# Designing a minibinder for a Chlamydiota PTS enzyme IIA

The target is the PTS system enzyme IIA component from Chlamydiota: MKKIYNYIKEELIGFFDPKSRDEAIADMVEMAHAQFFLQDQEQFLKAIFEREKIVSTGIGLGVAIPHAKLTHVDDFFIVIGCLKNGVEWNAMDGQPVRIVFLIGGPDDKQTEYLQILSGLTVAIKDDARRKKILNAQSRAEIMDVFKNL

The starting binder is: MDIIEFFRLLLEYIKEAKRNPSEPSLRLLQIIKIFAFEFLDYLENNPDGDDEDEDEEEDELEDELEELIEEYLELYEDEEVRRLRRRLRRRRR

Folding the sequences together gives this model.
């Protein structure tokens, strides 16, 4: 669990007001590109959209974990999006999404990829942690949530 | 968390829902679907250079994945999960 904090960077935490799932994903991919965590924004966006079509990544309680693997990327990165208004994500519990963890990384480190996904899933099951994220007014407050795991 | 440990955690959750037939969390169902896909994708796209230790770990993961899918389908009708089961069965043949 302490490993998940190592993947979280303050410059990849954003507060967004997208009108749709696709816009939310696009906003967050643009942030990762602008912060130099990926070179091919269009490739990553396409990969995430294709993944979402298979099984929605809306895991419930207002959380989604859109993710895709990339060629020519050496390290995993996580973009954390706090959405001002709930966005429909086709989650099975019917709740619109307010917290997004968008994950990208290399396509040849699949064990680490699964460990990141599972670690996030376990971390966000805590109701108090989700409330702290929803109430956060700064990137530093979001960092503190994961630092104190 | 080790991948096998996490997988077994998911399996324990669904087995507990079966033993105590209160409605399981819808979040658990979505998580199971996501990880069943990711585990199957891992198996399909992780061809190795014939490392015997990796082959045993992959066999264990395949067994756990098959059990997870079957336990899910005993509780819920779900075409997405049936498609995953078909992919897994084709791989194991």
């Amino acid at each position: 669990m302490k490993k998940i904090y190592n993947y979280i960077k303050e410059e990849l935490i954003g507060f967004f007001d997208p009108k749709s799932r696709d816009e939310a994903i696009a906003d967050m991919v643009e942030m990762a590109h602008a912060q130099f965590f990926l070179q091919d924004q269009e490739q990553f966006l396409k990969a995430i959209f294709e993944r979402e079509k298979i099984v929605s990544t809306g895991i419930g309680l207002g959380v989604a974990i859109p993710h895709a693997k990339l060629t020519h990327v050496d390290d995993f990165f996580i973009v954390i999006g706090c959405l001002k208004n709930g966005v429909e994500w086709n989650a099975m519990d019917g709740q619109p999404v307010r917290i997004v963890f968008l994950i990208g990384g290399p396509d040849d480190k699949q064990t680490e990829y699964l460990q990141i996904l599972s670690g996030l899933t376990v971390a966000i099951k805590d109701d108090a942690r989700r409330k702290k994220i929803l109430n956060a007014q700064s990137r530093a407050e979001i960092m503190d949530v994961f630092k104190n795991l | 968390m080790d991948i096998i440990e996490f997988f077994r955690l998911l399996l324990e959750y669904i087995k507990e829902a079966k033993r105590n037939p209160s409605e399981p969390s819808l979040r658990l169902l979505q998580i199971i679907k996501i990880f069943a896909f990711e585990f199957l994708d891992y198996l399909e796209n992780n061809p190795d250079g014939d490392d015997e230790d990796e082959d045993e770990e992959e066999d264990e993961l395949e067994d756990e994945l098959e059990e997870l899918i079957e336990e899910y389908l005993e509780l819920y009708e779900d075409e997405e999960v049936r498609r995953l089961r078909r992919r897994l069965r084709r791989r194991r043949r």

All structures and outcomes here are computed by a structural model and, however plausible, remain untested.

## F6V/E38Q/F39W/E80L

Binder Phe6 lies against target Ser118 and Val122, Phe39 touches Leu114, and Glu80 grazes Ile54 and Val55. Binder Glu38 forms a salt bridge with target Arg51 and a hydrogen bond with His67. What does F6V/E38Q/F39W/E80L do?

It gives a far poorer predicted binder, with no reliable placement on the target. Glutamine lacks the charge that pairs with Arg51, but any of the swaps could be responsible. The starting design remains the reference, the best so far.

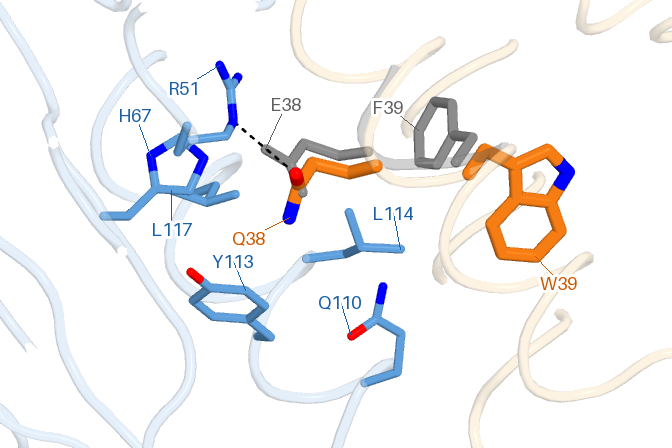
E38Q and F39W near target Arg51, His67 and Leu114, with old side chains gray, new ones orange and target residues blue. These views use one predicted model apiece and draw its polar contacts as dashes; only those that persist from model to model count as bonds in the text.

## M1Q/F37V

Binder Met1 skims target Gln115 and Val122, while Phe37 rests on Arg51 and Ile54. How does M1Q/F37V compare?

The pair outperforms in silico and becomes the reference. Binder Gln1 makes no lasting contact, whereas Val37 keeps both target partners and adds Val55. A compact side chain may fit this patch better, though neither swap is tested alone.

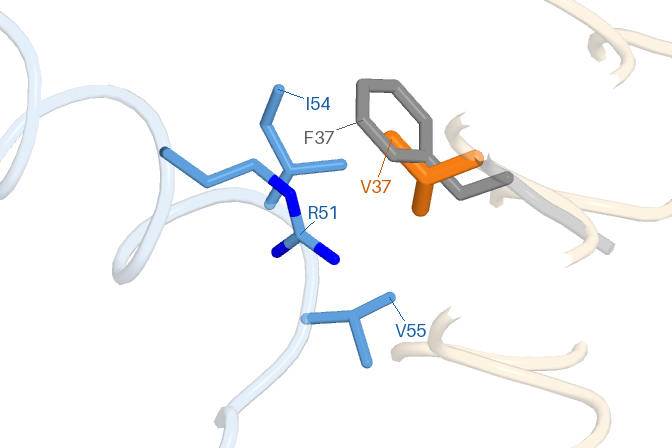
F37V beside target Arg51, Ile54 and Val55.

## Y76W

Binder Tyr76 sits in a loop with no persistent target contact. Does Y76W matter?

It is computed to be unfavorable and is dropped. Tryptophan makes no lasting contact either. Contacts shift along the binder's first helix, but they do not explain the result.

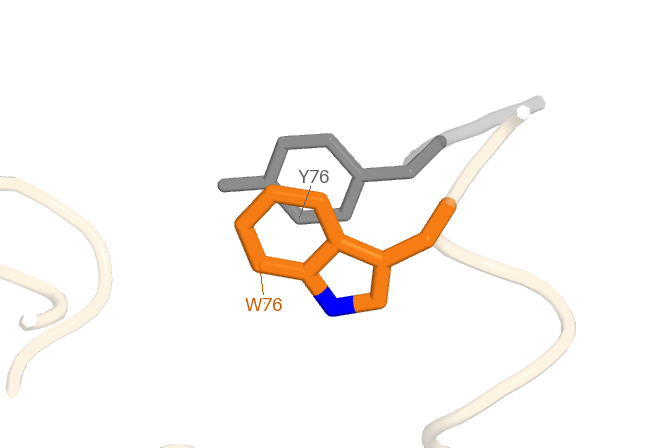
Y76W, with no target residue close enough to draw.

## I3N/E23Q/E38L/E80Y

Binder Ile3 touches target Gln110 and Thr111, Glu23 grazes Lys125, and Glu38 engages Arg51, His67 and Leu114. Binder Glu80 meets target Val55 and the Ser56 backbone. What follows from I3N/E23Q/E38L/E80Y?

The variant badly underperforms in silico, finds no dependable pose and is discarded. Leucine can form neither the salt bridge nor the hydrogen bond of Glu38, a plausible cause among several.

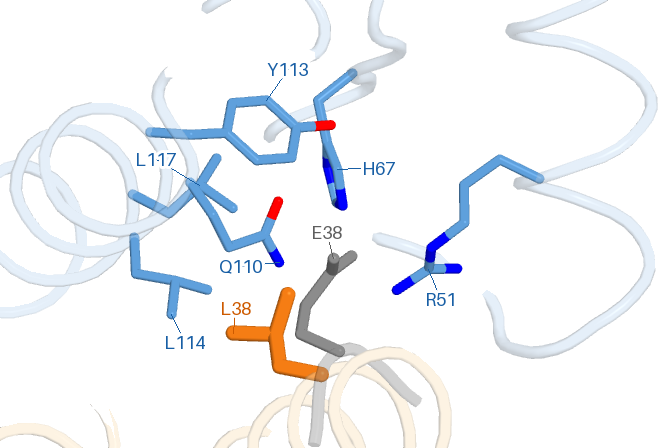
E38L with target Arg51, His67, Leu114 and Leu117.

## R27K/E38L

Binder Arg27 lies on target Leu61 and close to the like-charged Lys125, and Glu38 still pairs with Arg51. Where does R27K/E38L lead?

To a much poorer predicted binder with no trustworthy pose, so the reference stands. Lysine preserves the charge at position 27, which makes the loss of Glu38 the likelier cause, though this is not isolated.

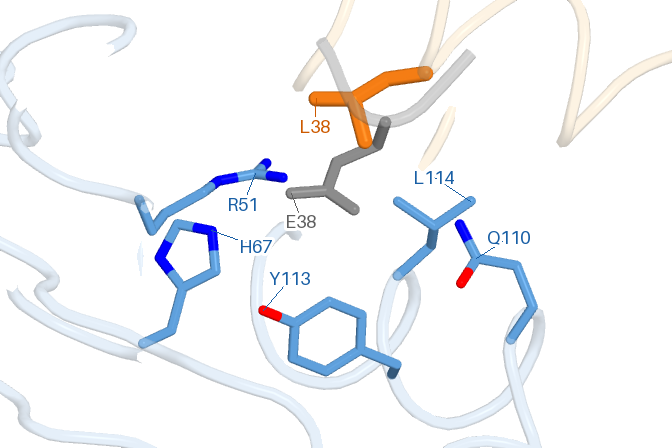
E38L among target Arg51, His67, Tyr113 and Leu114.

## R27P

Binder Arg27, in the second helix, still touches target Leu61 and Lys125. What happens with R27P?

This is a better predicted binder and the new reference. Pro27 keeps the contact with target Leu61, and binder Leu9 gains Ser118 and Val122. Removing a positive charge beside Lys125 probably relieves repulsion, and proline is often tolerated near the start of a helix.

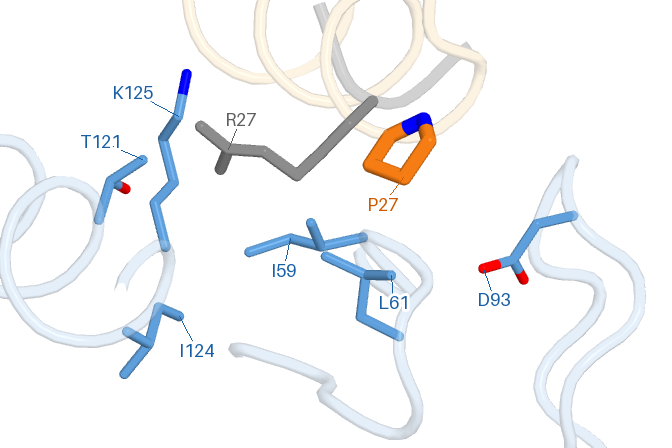
R27P near target Ile59, Leu61 and Lys125.

## E5D/L11K/F35G/N45E

Binder Phe35 rests on target Thr121. Binder Glu5 brushes target Met1 and Gln115, Asn45 brushes Gln110, and Leu11 has no regular partner. How does E5D/L11K/F35G/N45E fare?

It underperforms in silico and is set aside, even though binder Glu45 gains a salt bridge to target Lys69 and a hydrogen bond to Gln110. Binder Gly35 loses its hold on the target and may also weaken the helix, perhaps outweighing those gains.

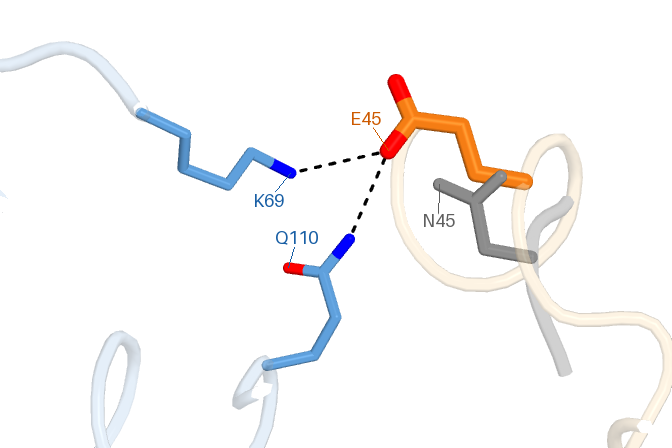
N45E beside target Lys69 and Gln110.

## F6L/P27K/Q30V/I34V

Binder Phe6 touches target Leu114, Pro27 touches Leu61, and Ile34 touches Thr57. Binder Gln30 hydrogen-bonds to the target's Ser56 backbone while lying against Ile59 and Met92. What is the effect of F6L/P27K/Q30V/I34V?

It is computed to be strongly unfavorable, yields no reliable pose and is not kept. Smaller side chains may leave gaps, valine cannot replace Gln30's hydrogen bond, and positive charge returns to position 27. These effects cannot be separated.

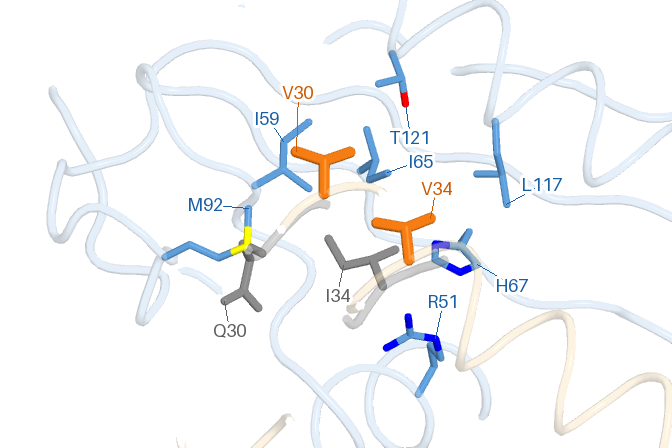
I34V and Q30V near target Arg51, Ile59, Ile65 and Met92.

## I3V

Binder Ile3 leans on target Leu114. What does trimming it by a methyl group, I3V, do?

Predicted binding is about the same, and the reference keeps isoleucine. Binder Val3 touches target Thr111 instead, suggesting that either branched side chain can find a partner here.

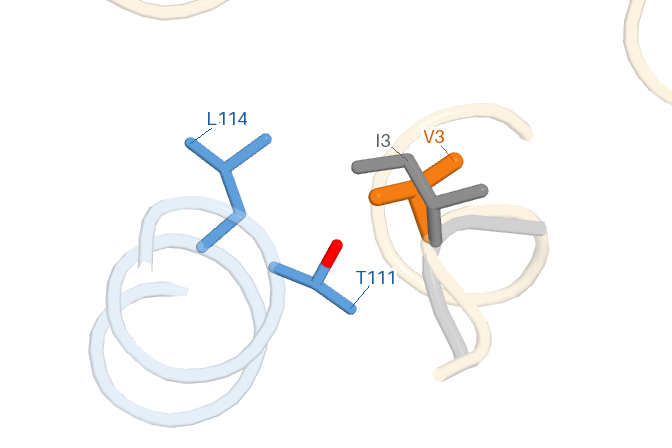
I3V beside target Thr111 and Leu114.

## Q30L/K33W/D41L/E80N

Binder Gln30 and Glu80 both hydrogen-bond to the target's Ser56 backbone, and Lys33 lies on Val55. Binder Asp41 pairs with target Lys69 and hydrogen-bonds to Gln110. What comes of Q30L/K33W/D41L/E80N?

A far poorer predicted binder results, without a dependable pose, and it is dropped. The leucines cannot make the polar bonds they replace, and tryptophan may crowd the interface, but no single swap can be blamed.

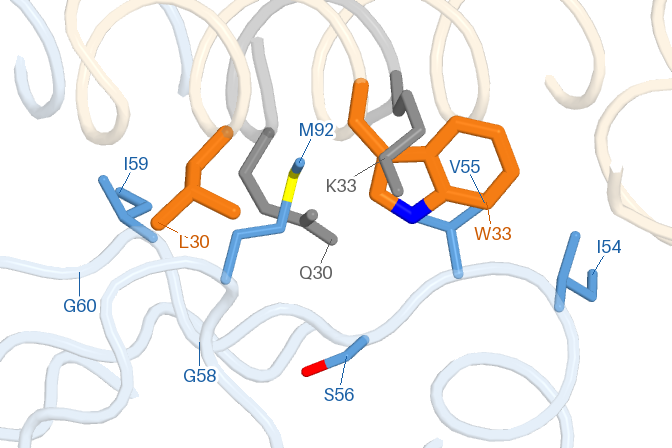
Q30L and K33W near target Val55, Ser56, Ile59 and Met92.

## D2S

Binder Asp2 touches and hydrogen-bonds to target Gln115. How does D2S perform?

It is computed to be neutral, so the reference is unchanged. Serine also hydrogen-bonds to Gln115, suggesting that the negative charge is dispensable.

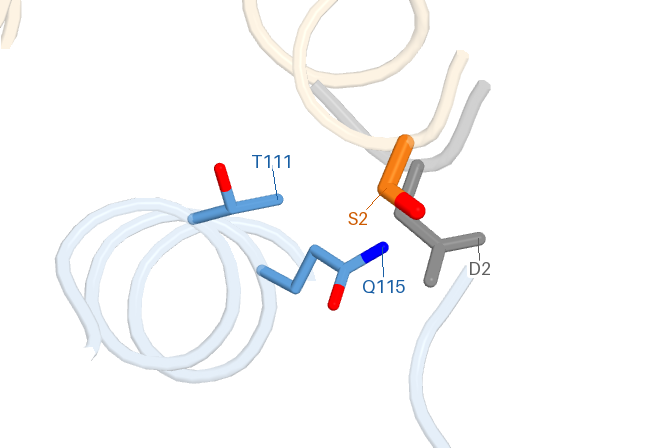
D2S next to target Thr111 and Gln115.

## E5D/P21R/L26D/P27E

Binder Leu26 covers target Met92 and Asp93, and Pro27 meets Leu61. Binder Glu5 only skims the target, and Pro21 has no steady partner. What does E5D/P21R/L26D/P27E bring?

It underperforms by a wide margin in silico and is discarded. Binder Asp26 and Glu27 both end up near target Asp93, so repulsion is a likely contributor. The binder's first helix also loses contact with target Leu114, Ser118 and Val122.

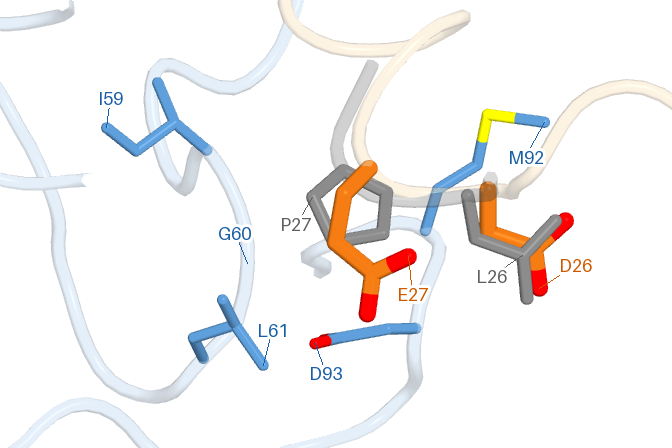
P27E and L26D near target Leu61, Met92 and Asp93.

## F6K

Binder Phe6 sets its ring against target Leu114. What changes with F6K?

The swap is computed to be highly unfavorable, and phenylalanine stays. Lys6 touches target Gln115 instead, while binder Leu9 loses Ser118 and Val122, and Tyr13 loses Thr121. A charged side chain seems a poor substitute for a ring that helps seat the first helix.

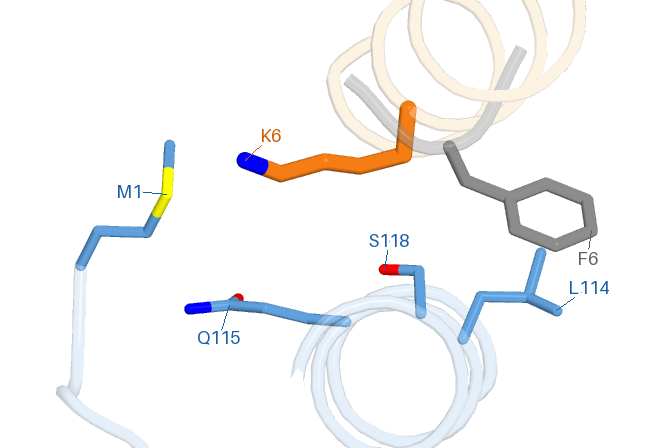
F6K near target Leu114, Gln115 and Ser118.

## D2S/Y13F/F35L/D63E

Binder Asp2 bonds to target Gln115, Tyr13 lies along Thr121 and Lys125, and Phe35 touches Thr121. Binder Asp63 has no lasting target contact. How does D2S/Y13F/F35L/D63E compare?

It performs about equally in silico, and the reference holds. Binder Phe13 retains target Lys125, Leu35 only grazes Leu117, Ser118 and Thr121, and Glu16 gains a salt bridge to Lys125. These conservative swaps appear tolerated, although gains and losses could cancel.

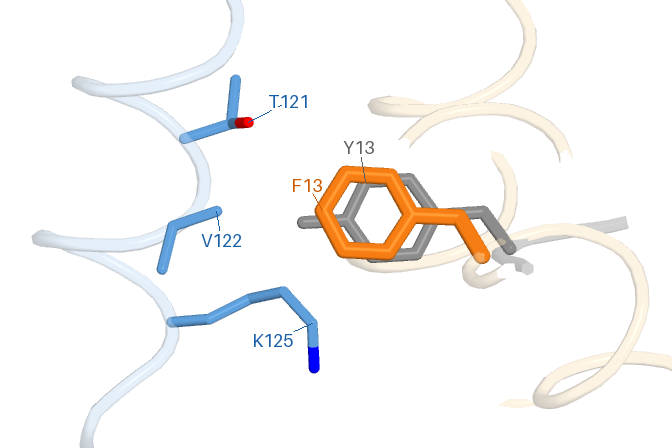
Y13F beside target Thr121, Val122 and Lys125.

## R83V

Binder Arg83, in the fourth helix, hydrogen-bonds to the target backbone at Lys53 and Ile54. What does R83V do?

Predicted binding hardly changes, and the swap is not adopted. Valine makes no lasting target contact, so those bonds probably contribute little, perhaps because water competes for them.

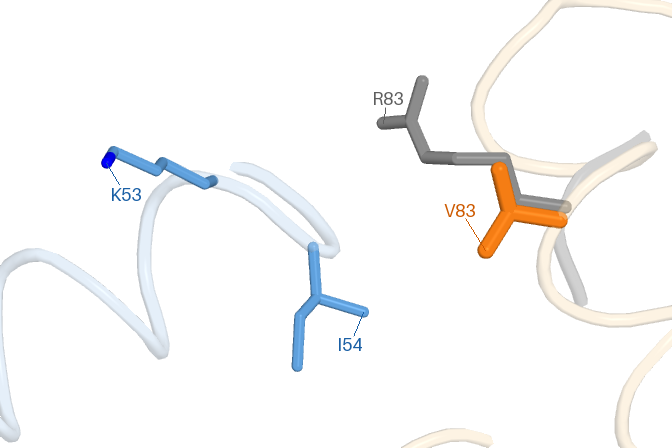
R83V near target Lys53 and Ile54.

## L9V/L29M/F35L/L40V

Binder Leu9 touches target Ser118 and Val122, Leu29 touches Met92, and Phe35 touches Thr121. Binder Leu40 has no regular target partner. What is the result of L9V/L29M/F35L/L40V?

It outperforms in silico and becomes the reference. Binder Val9 and Met29 keep their predecessors' partners, Leu35 settles against target Leu117, Ser118 and Thr121, and Tyr13 gains hydrogen bonds to Thr121 and the Val122 backbone. Smaller side chains may let the helices fit more closely. Since F35L also appears in a neutral round, the credit belongs to the combination.

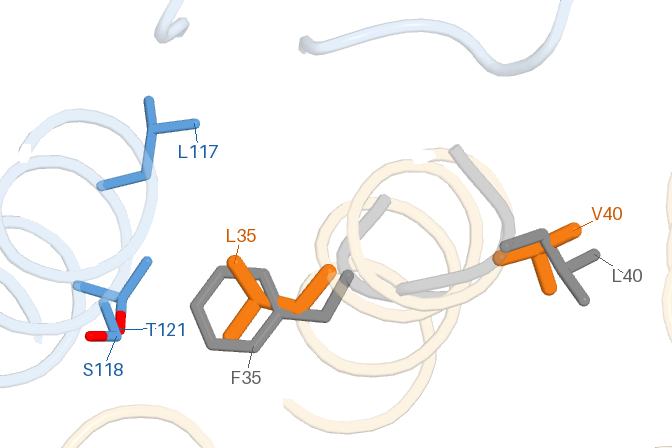
F35L and L40V, with target Leu117, Ser118 and Thr121.

## What this target wants

The best design overall carries M1Q/L9V/R27P/L29M/F35L/F37V/L40V and is a far better predicted binder than the start, with a confidently modelled interface.

Its sequence is: QDIIEFFRVLLEYIKEAKRNPSEPSLPLMQIIKILAVEFVDYLENNPDGDDEDEDEEEDELEDELEELIEEYLELYEDEEVRRLRRRLRRRRR

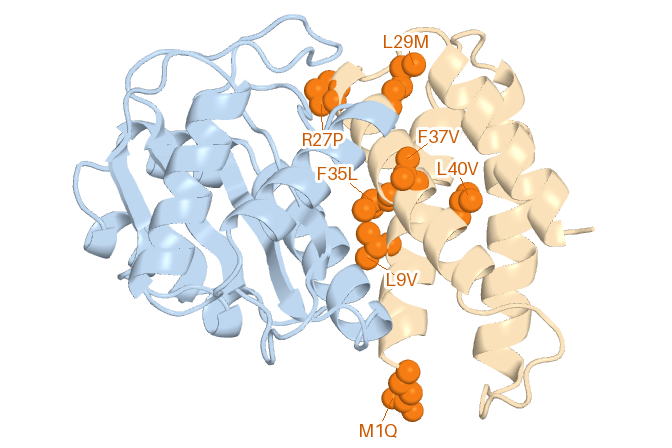
The final complex, with the target pale blue, the binder pale orange and changed side chains as orange spheres.

The predictions favor nonpolar side chains against the target helix running from Leu114 to Val122. Binder Phe6 is the clearest case, joined by branched residues at positions 3, 9 and 35, with aromatic Tyr13 reaching target Lys125. Binder Leu26 and Met29 cover target Met92, Ile31 and Ile34 meet Ile59, and compact Val37 fits Ile54 and Val55. Uncharged Pro27 suits the spot beside target Leu61.

The favored designs also keep binder Glu38 against target Arg51 and His67, Asp41 against Lys69, and Gln30 against the Ser56 backbone. Every variant that replaces one of these loses its pose, although each carries other swaps too. Binder positions 2 and 83 appear more forgiving.

The predictions argue against lysine at binder position 6 and positive charge at position 27. More tentatively, they disfavor glycine at position 35 and acidic side chains facing target Asp93.